User: The target is a ribosomal protein S18 alanine N-acetyltransferase from Paracoccaceae, or possibly one domain of it, and the binder is a nanobody.

Target sequence: MMQPGVHVSAVPGCFAMGRLVLDELEILTVACAVEAQRRGLARQVMLSLFEPSAVLGARSVFLEVAADNVPALGLYKSLEFEQVGRRSGYYQRRDGTKCDALILRKSLT

Starting nanobody: DVQLQESGGGLVQAGGSLRLSCAASGSIDDFRRIGWWRQAPGKEREFVARIYAHTYTPLADSVKGRFTISIDSAENTLALQMNRLKPEDTAVYYCFAVGYNIYWGQGTQVTVSS

Folding the sequences together gives this model.
């Protein structure tokens, strides 16, 4: 069952899913298929999610990302996200080690 | 299904303090986004404060330096400490939480007399 306020932006091979609640858009998923991975597709679906959300009243975008997810961090930096928080040891890896979650924010205003 | 219940509202003189509490029927630590909105007579509901992902606590500009938001895990409550209250802070204050659904409390009246 889909939660209220969920929006999806997609192109062939790549999509982003966010949830708009009140004035904030939370990014839930960004996924690109291996055979469709191209520089710029993830950025494109994210930007295509932001604009309609801003029309609907979003003032900011939030997400959580593993501190060791270098490609995602690069994408989010290019989209002008800034770190606003950190949750120590939030992600547990298959080998039993833990990784911090970074909380990132982007203004849409 | 989660129920939210506010308490701690009342009448206070300008310059005074109040502490609002919000109790949840489930564990309050499970909410990634929880906070407070308020609605003054004849106005739209407006943002006051929230806690995002247990670490980021933005406040409305109008209350920065006067209000503090926190979670008391031992009491399983969300709190709003309101200091140096002004007549402009008079409103119904609503607790909200975002989980599987979006949950709102019934509200608690805060009245600040001059």

What is the site like?

Reply: It is mostly strands, with an acidic cluster (D23, E24, E26, E64), hydrophobic patches (V21 and L22; F62, V84 and I103) and several arginines (R19, R87, R105). Numbering is sequential along each chain, not by an antibody scheme. All structures and binding effects here are computed, not measured. Each step makes swaps in the template, the best nanobody so far.

User: Would replacing the template with the R32L, R33G, Y100N variant improve our hit?

Reply: No, a large predicted setback, with no reliable pose. In the template, CDR1's R32 forms salt bridges with target E26 and E64, R33 pairs with target E24, and CDR3's Y100 rests on target Q3. Stripping two positive charges from an acidic site is a plausible cause.

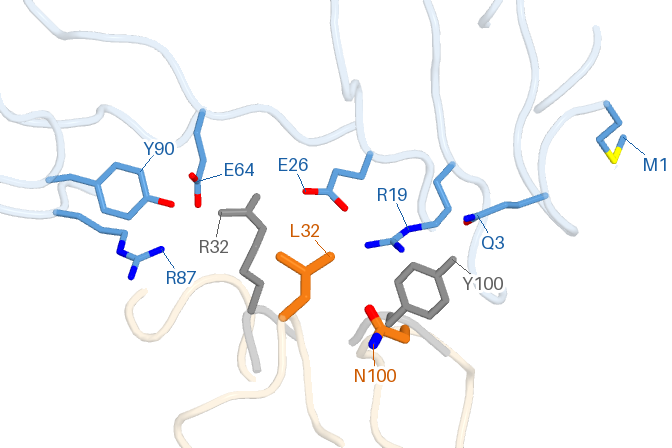
R32L and Y100N near target Q3, R19, E26 and E64, with old side chains gray, new ones orange and target residues blue. Throughout, dashed lines are the polar contacts of just the one model drawn; the description keeps to bonds found in a majority of the models.

User: Briefly: R50K with Y56R, and binding?

Reply: Predicted to impair it badly, leaving the placement uncertain. In CDR2, R50 bridges target D23 and E24, while Y56 lies against target F62, V84 and R105. Lysine keeps the charge but lacks arginine's broad hydrogen-bonding head, and R56 may repel target R105.

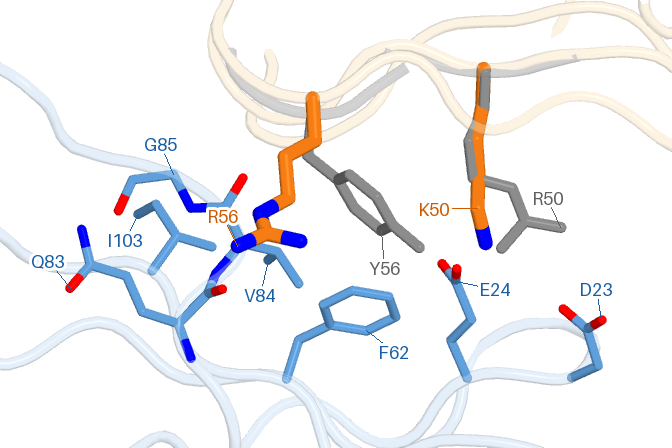
R50K and Y56R overlaid on the template's pose, by target D23, E24, F62 and V84.

User: Rate Y52G, F96Y, Y100E as positive, negative or null for affinity.

Reply: Strongly negative, by prediction; no trustworthy complex emerges. CDR2's Y52 hydrogen-bonds to target E26 and covers F62 and I103, which glycine cannot do. The swaps also alter CDR3 side chains touching target L22 and Q3, so the cause stays open.

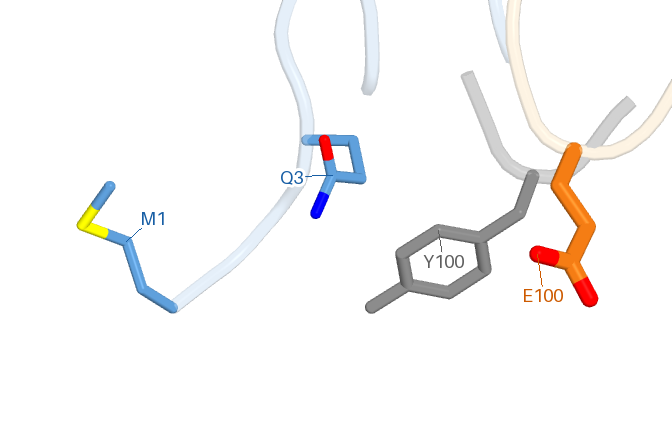
Y100E beside target M1 and Q3.

User: Would R33K, R50N, I102M improve on the template?

Reply: No, a large computed setback, without a dependable pose. Asparagine cannot make R50's salt bridges, my main suspect. However, R33 and CDR3's I102 both touch target V21, and their replacements may matter too.

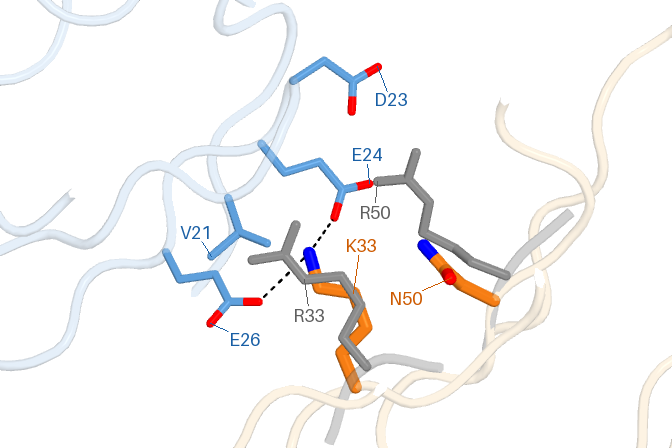
R33K and R50N near target V21, D23, E24 and E26.

User: Briefly: Y52N with Y56K?

Reply: Expected to impair binding severely, with the docking unresolved. Both CDR2 rings that cover target F62 give way to polar side chains, probably leaving that hydrophobic patch poorly buried.

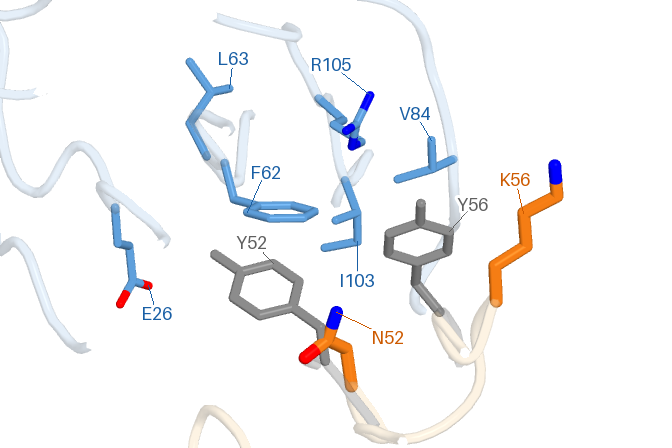
Y52N and Y56K overlaid on the template's pose, by target F62, V84, I103 and R105.

User: Rate R33T, Y100E, I102A for affinity.

Reply: Null, most likely, in the prediction, so the template stays. T33 trades the salt bridge with target E24 for a hydrogen bond and gives up V21. E100 only grazes target Q3 and R19, and A102 hardly reaches target V21. The three original side chains seem dispensable, unless the effects cancel.

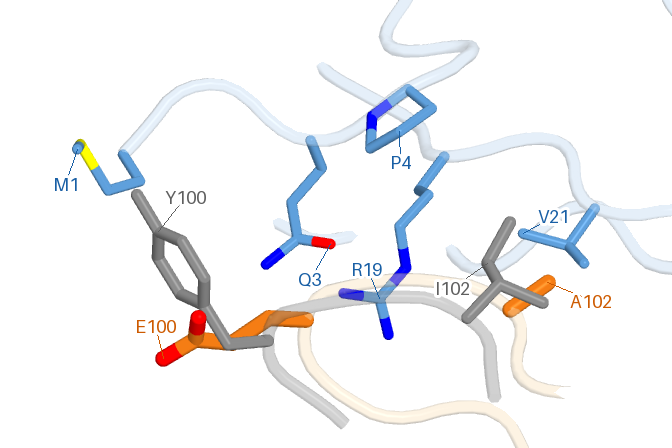
Y100E and I102A near target Q3, R19 and V21.

User: Would the T55V, P58E variant improve our hit?

Reply: Yes, a predicted improvement, and both CDR2 swaps enter the template. Position 55 moves its contact from target G85 to R87. Where proline made no lasting contact, E58 forms a salt bridge with target R105, despite sitting near the like-charged E24. That pairing may help, though neither swap is tested alone.

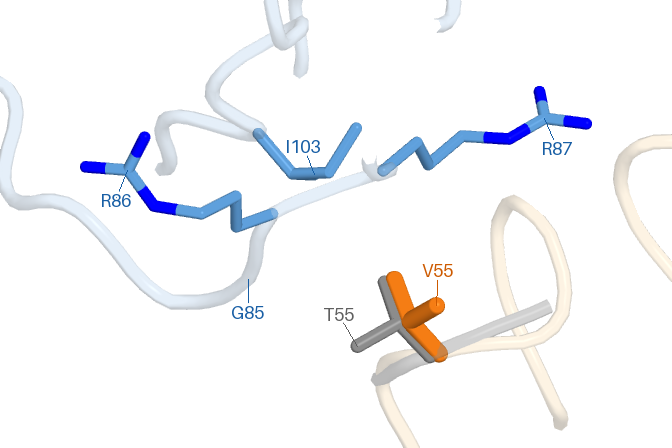
T55V beside target G85, R86, R87 and I103.

User: Briefly: R50I, Y52V, V98L?

Reply: Predicted to impair binding greatly, with no credible pose. Aliphatic side chains cannot supply R50's salt bridges or Y52's hydrogen bond, so the acidic cluster probably loses partners. Leucine also reshapes the CDR3 position resting on target V21.

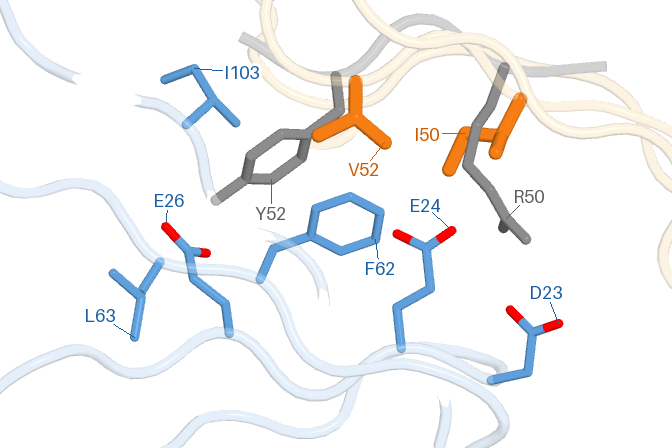
R50I and Y52V near target D23, E24, E26 and F62.

User: Rate Y52N, E58Q, F96S.

Reply: Null for predicted affinity, so none is kept. N52 leaves target E26 and I103 but still touches F62 and hydrogen-bonds to E24. Q58 exchanges its bridge to target R105 for a hydrogen bond with E24, and S96 lets go of target V21 and L22. The new bonds, including one from binder H54 to target R87, may compensate. Y52 can evidently be replaced in some settings.

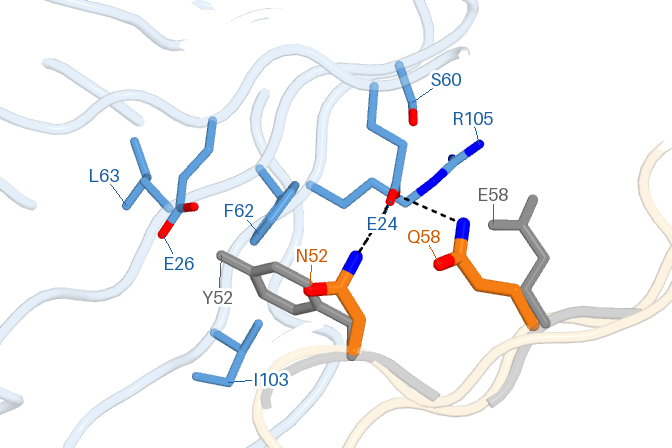
Y52N and E58Q near target E24, E26, F62 and R105.

User: Would A53W, E58D, G99W be an improvement?

Reply: No, a predicted setback. CDR2's A53 touches only target I103; tryptophan adds E64, R87 and Y90, and D58 retains the bridge to target R105. But W99 in CDR3 loses glycine's backbone hydrogen bond to target R19, and binder Y52 switches its bond from target E26 to E24. These disturbances may outweigh the added packing.

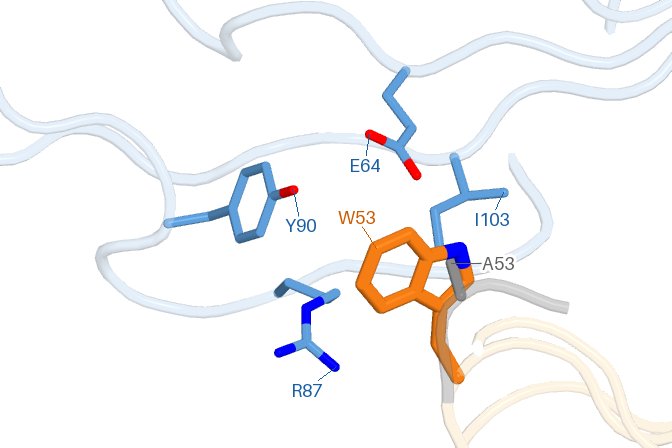
A53W among target E64, R87, Y90 and I103.

User: Briefly: Y56T with N101L?

Reply: It impairs modelled binding. T56 holds target V84, adding a hydrogen bond to its backbone, but loses F62 and R105. In CDR3, L101 meets target Q3, where asparagine only brushed P4 and R19. The nanobody shifts, perhaps because threonine cannot span the surface that tyrosine covers.

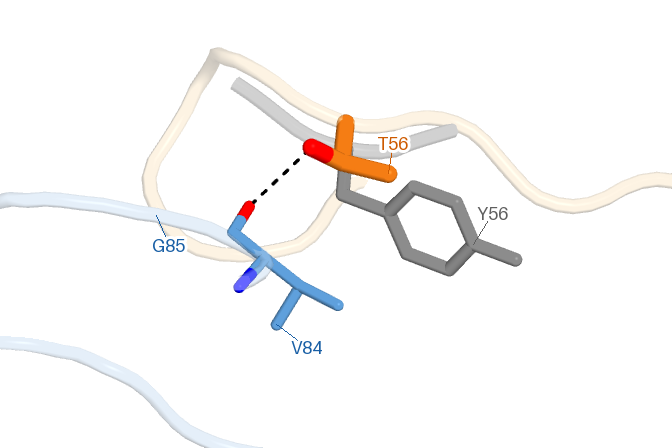
Y56T by target V84 and G85, with the old binder overlaid on the new pose.

User: Rate R50K, Y56S, Y100F.

Reply: Strongly negative for computed affinity, with no convincing placement. Y100F is a mild change beside target Q3. I suspect the CDR2 pair more, since serine removes the ring over target F62 and lysine may not hold both D23 and E24.

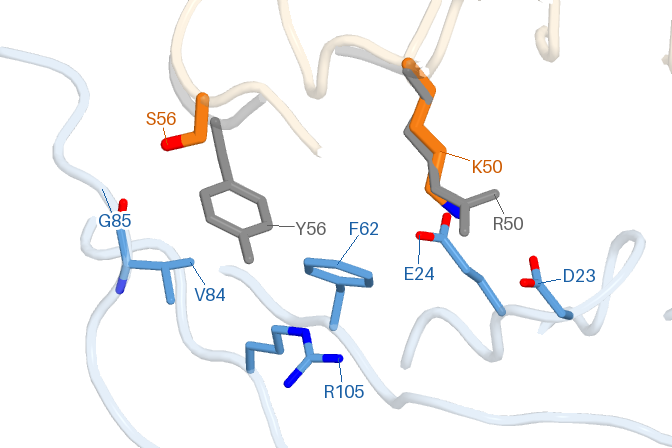
R50K and Y56S overlaid on the template's pose, by target D23, E24, F62 and R105.

User: Would R32K, A53K, Y100L improve our hit?

Reply: No, a setback in the prediction. K32 keeps the bridge to target E26 but drops E64. K53 picks up that glutamate, though close to the positive target R87. L100 leaves target Q3 while keeping its backbone bond to R19. Lysine may be a poor substitute for R32, whose head can engage two carboxylates.

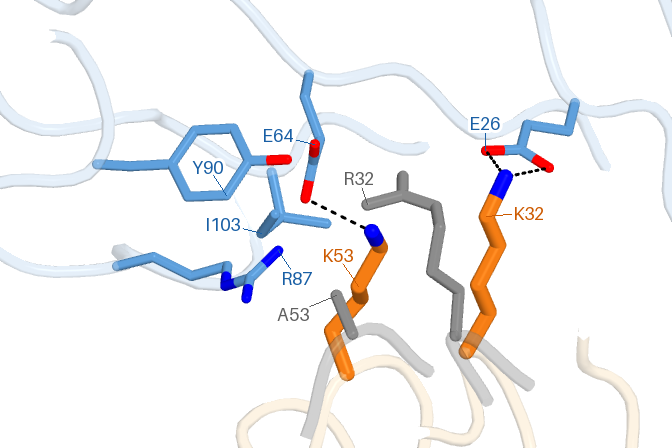
R32K and A53K near target E26, E64 and R87.

User: Briefly: R33T, V98I, Y100E?

Reply: It improves predicted binding, and all three join the template. T33 hydrogen-bonds to target E24, I98 stays on target V21, and E100 keeps the backbone bond to target R19. Binder R32 leaves target E64 and R87 to bridge E24 and E26, now near R19. R33T and Y100E were earlier part of a neutral set, so isoleucine's extra bulk may help, but the template and position 102 also differ.

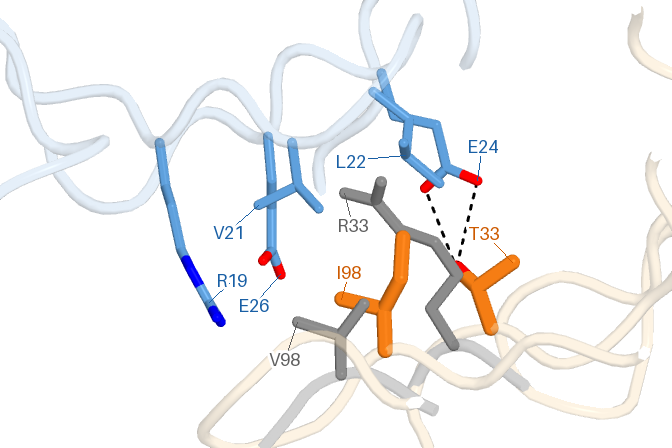
R33T and V98I near target V21, L22, E24 and E26.

User: Rate A53R with G99N.

Reply: Negative, most likely, for modelled affinity. R53 keeps alanine's contact with target I103 and gains a salt bridge to E26, though near R87. Meanwhile, positions 99 and 100 both lose their backbone bonds to target R19. Glycine may permit a loop shape that larger residues disfavor.

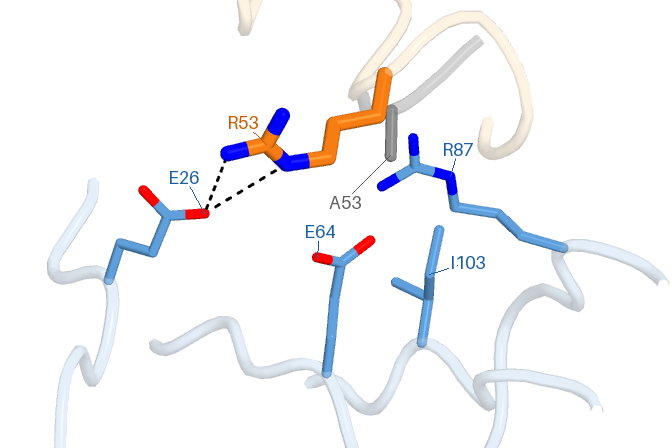
A53R among target E26, E64, R87 and I103.

User: Would Y52M with Y56M improve on the template?

Reply: No, a large predicted setback. M52 keeps target F62 but loses I103, while M56 keeps target V84 and R105 but loses F62. Framework W37 of the nanobody also comes off target L22. Flexible methionines apparently cover this patch less well than two flat rings.

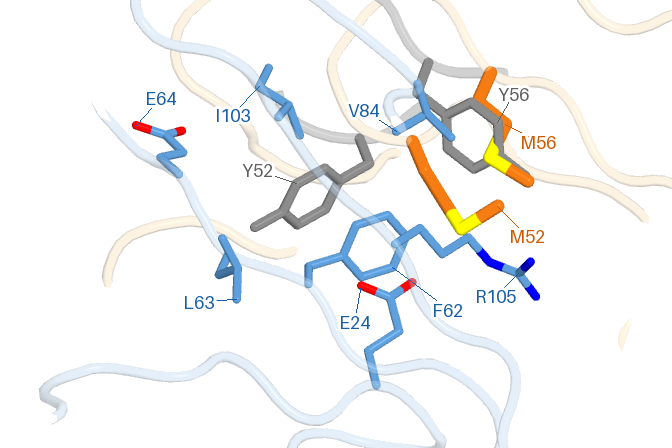
Y52M and Y56M near target F62, V84, I103 and R105.

User: Briefly: R50G, I98L, I102R?

Reply: Expected to impair binding heavily, with the pose in doubt. Glycine removes the bridges to target D23 and E24, R102 brings a charge to hydrophobic target V21 and L22, and L98 changes the branching against that valine. Any of them could contribute.

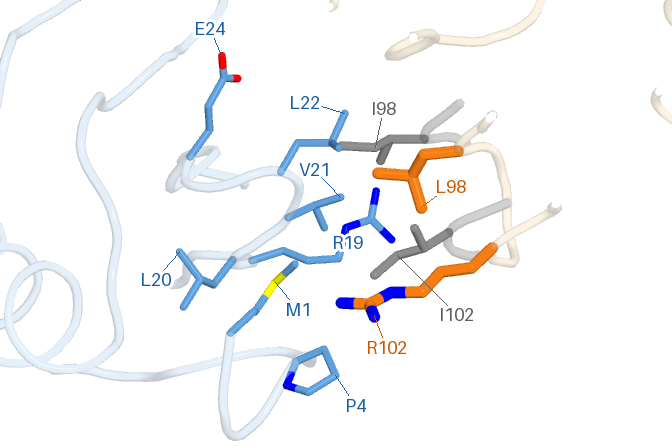
I98L and I102R near target R19, V21 and L22.

User: Rate R32T, A53E, E100Y.

Reply: Strongly negative for predicted affinity, and the nanobody moves. T32 loses the bridges to target E24 and E26. E53 pairs with target R87 but sits by E26 and E64, while Y100 preserves the backbone bond to target R19. Removing a positive charge and adding a negative one at the acidic cluster probably does the damage.

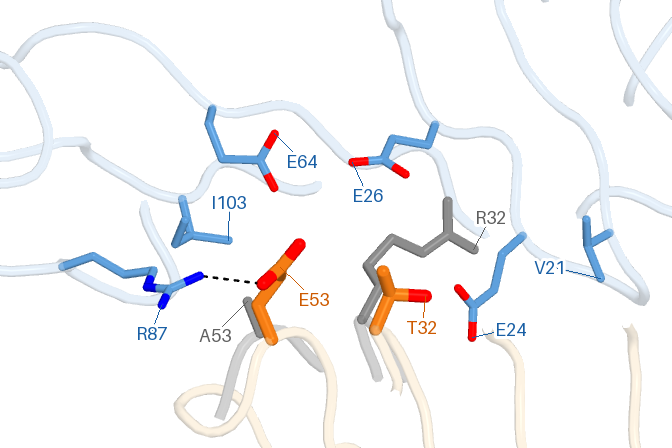
R32T and A53E near target E24, E26, E64 and R87.

User: Would D29L, A53R, H54G improve our hit?

Reply: Yes, a predicted improvement, and all three are kept. R53 leaves target I103 and bridges both E26 and E64, still near R87. Binder R32 gains hydrogen bonds to the target backbone at R19 and E24. CDR1's position 29 makes no lasting contact before or after, and G54 drops a faint touch on target R87, so any benefit from them is probably indirect. A53R fared worse alongside G99N, so its context appears to matter.

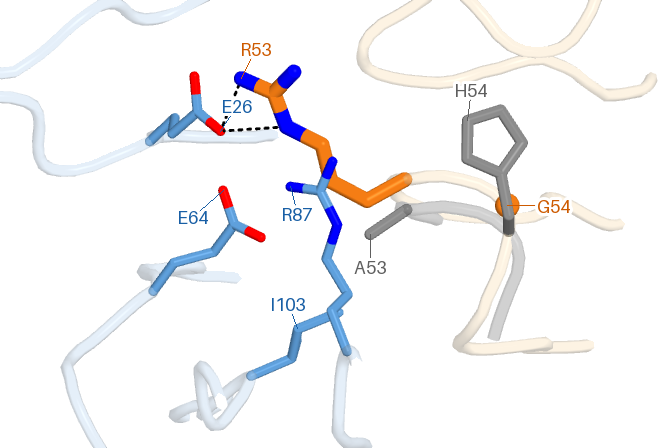
A53R and H54G near target E26, E64, R87 and I103.

User: Which design comes out best overall?

Reply: This last one, carrying D29L, R33T, A53R, H54G, T55V, P58E, V98I and Y100E. It is predicted to bind far better than the start, with a confidently modelled interface.

Final nanobody: DVQLQESGGGLVQAGGSLRLSCAASGSILDFRTIGWWRQAPGKEREFVARIYRGVYTELADSVKGRFTISIDSAENTLALQMNRLKPEDTAVYYCFAIGENIYWGQGTQVTVSS

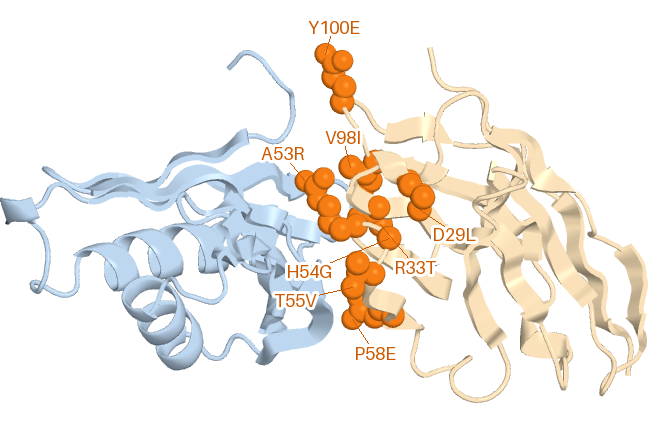
The whole final complex, with the target pale blue, the nanobody pale orange and side chains that differ from the start as orange spheres.

User: What does this target want from a binder?

Reply: The predictions favor arginines facing its acidic cluster: binder R50 on target D23 and E24, R32 on E24 and E26, and, in the right context, R53 on E26 and E64. Small, polar T33 suffices beside target E24.

They also favor aromatic cover for target F62, V84 and I103, from binder Y56 and, less strictly, Y52, with V55 alongside and E58 pairing with target R105. Binder I98, I102, F96, W37 and W104 supply hydrophobic contact with target V21 and L22, though 96 and 102 can shrink in some combinations. Glycine at 99 suits the backbone bonds to target R19, while position 100 accepts glutamate or tyrosine.

They disfavor replacing R32 or R50, even with lysine, removing the ring at 56, enlarging G99, or putting an acid at 53. Every such variant fares worse, but all carry other swaps, so each position's role remains an inference.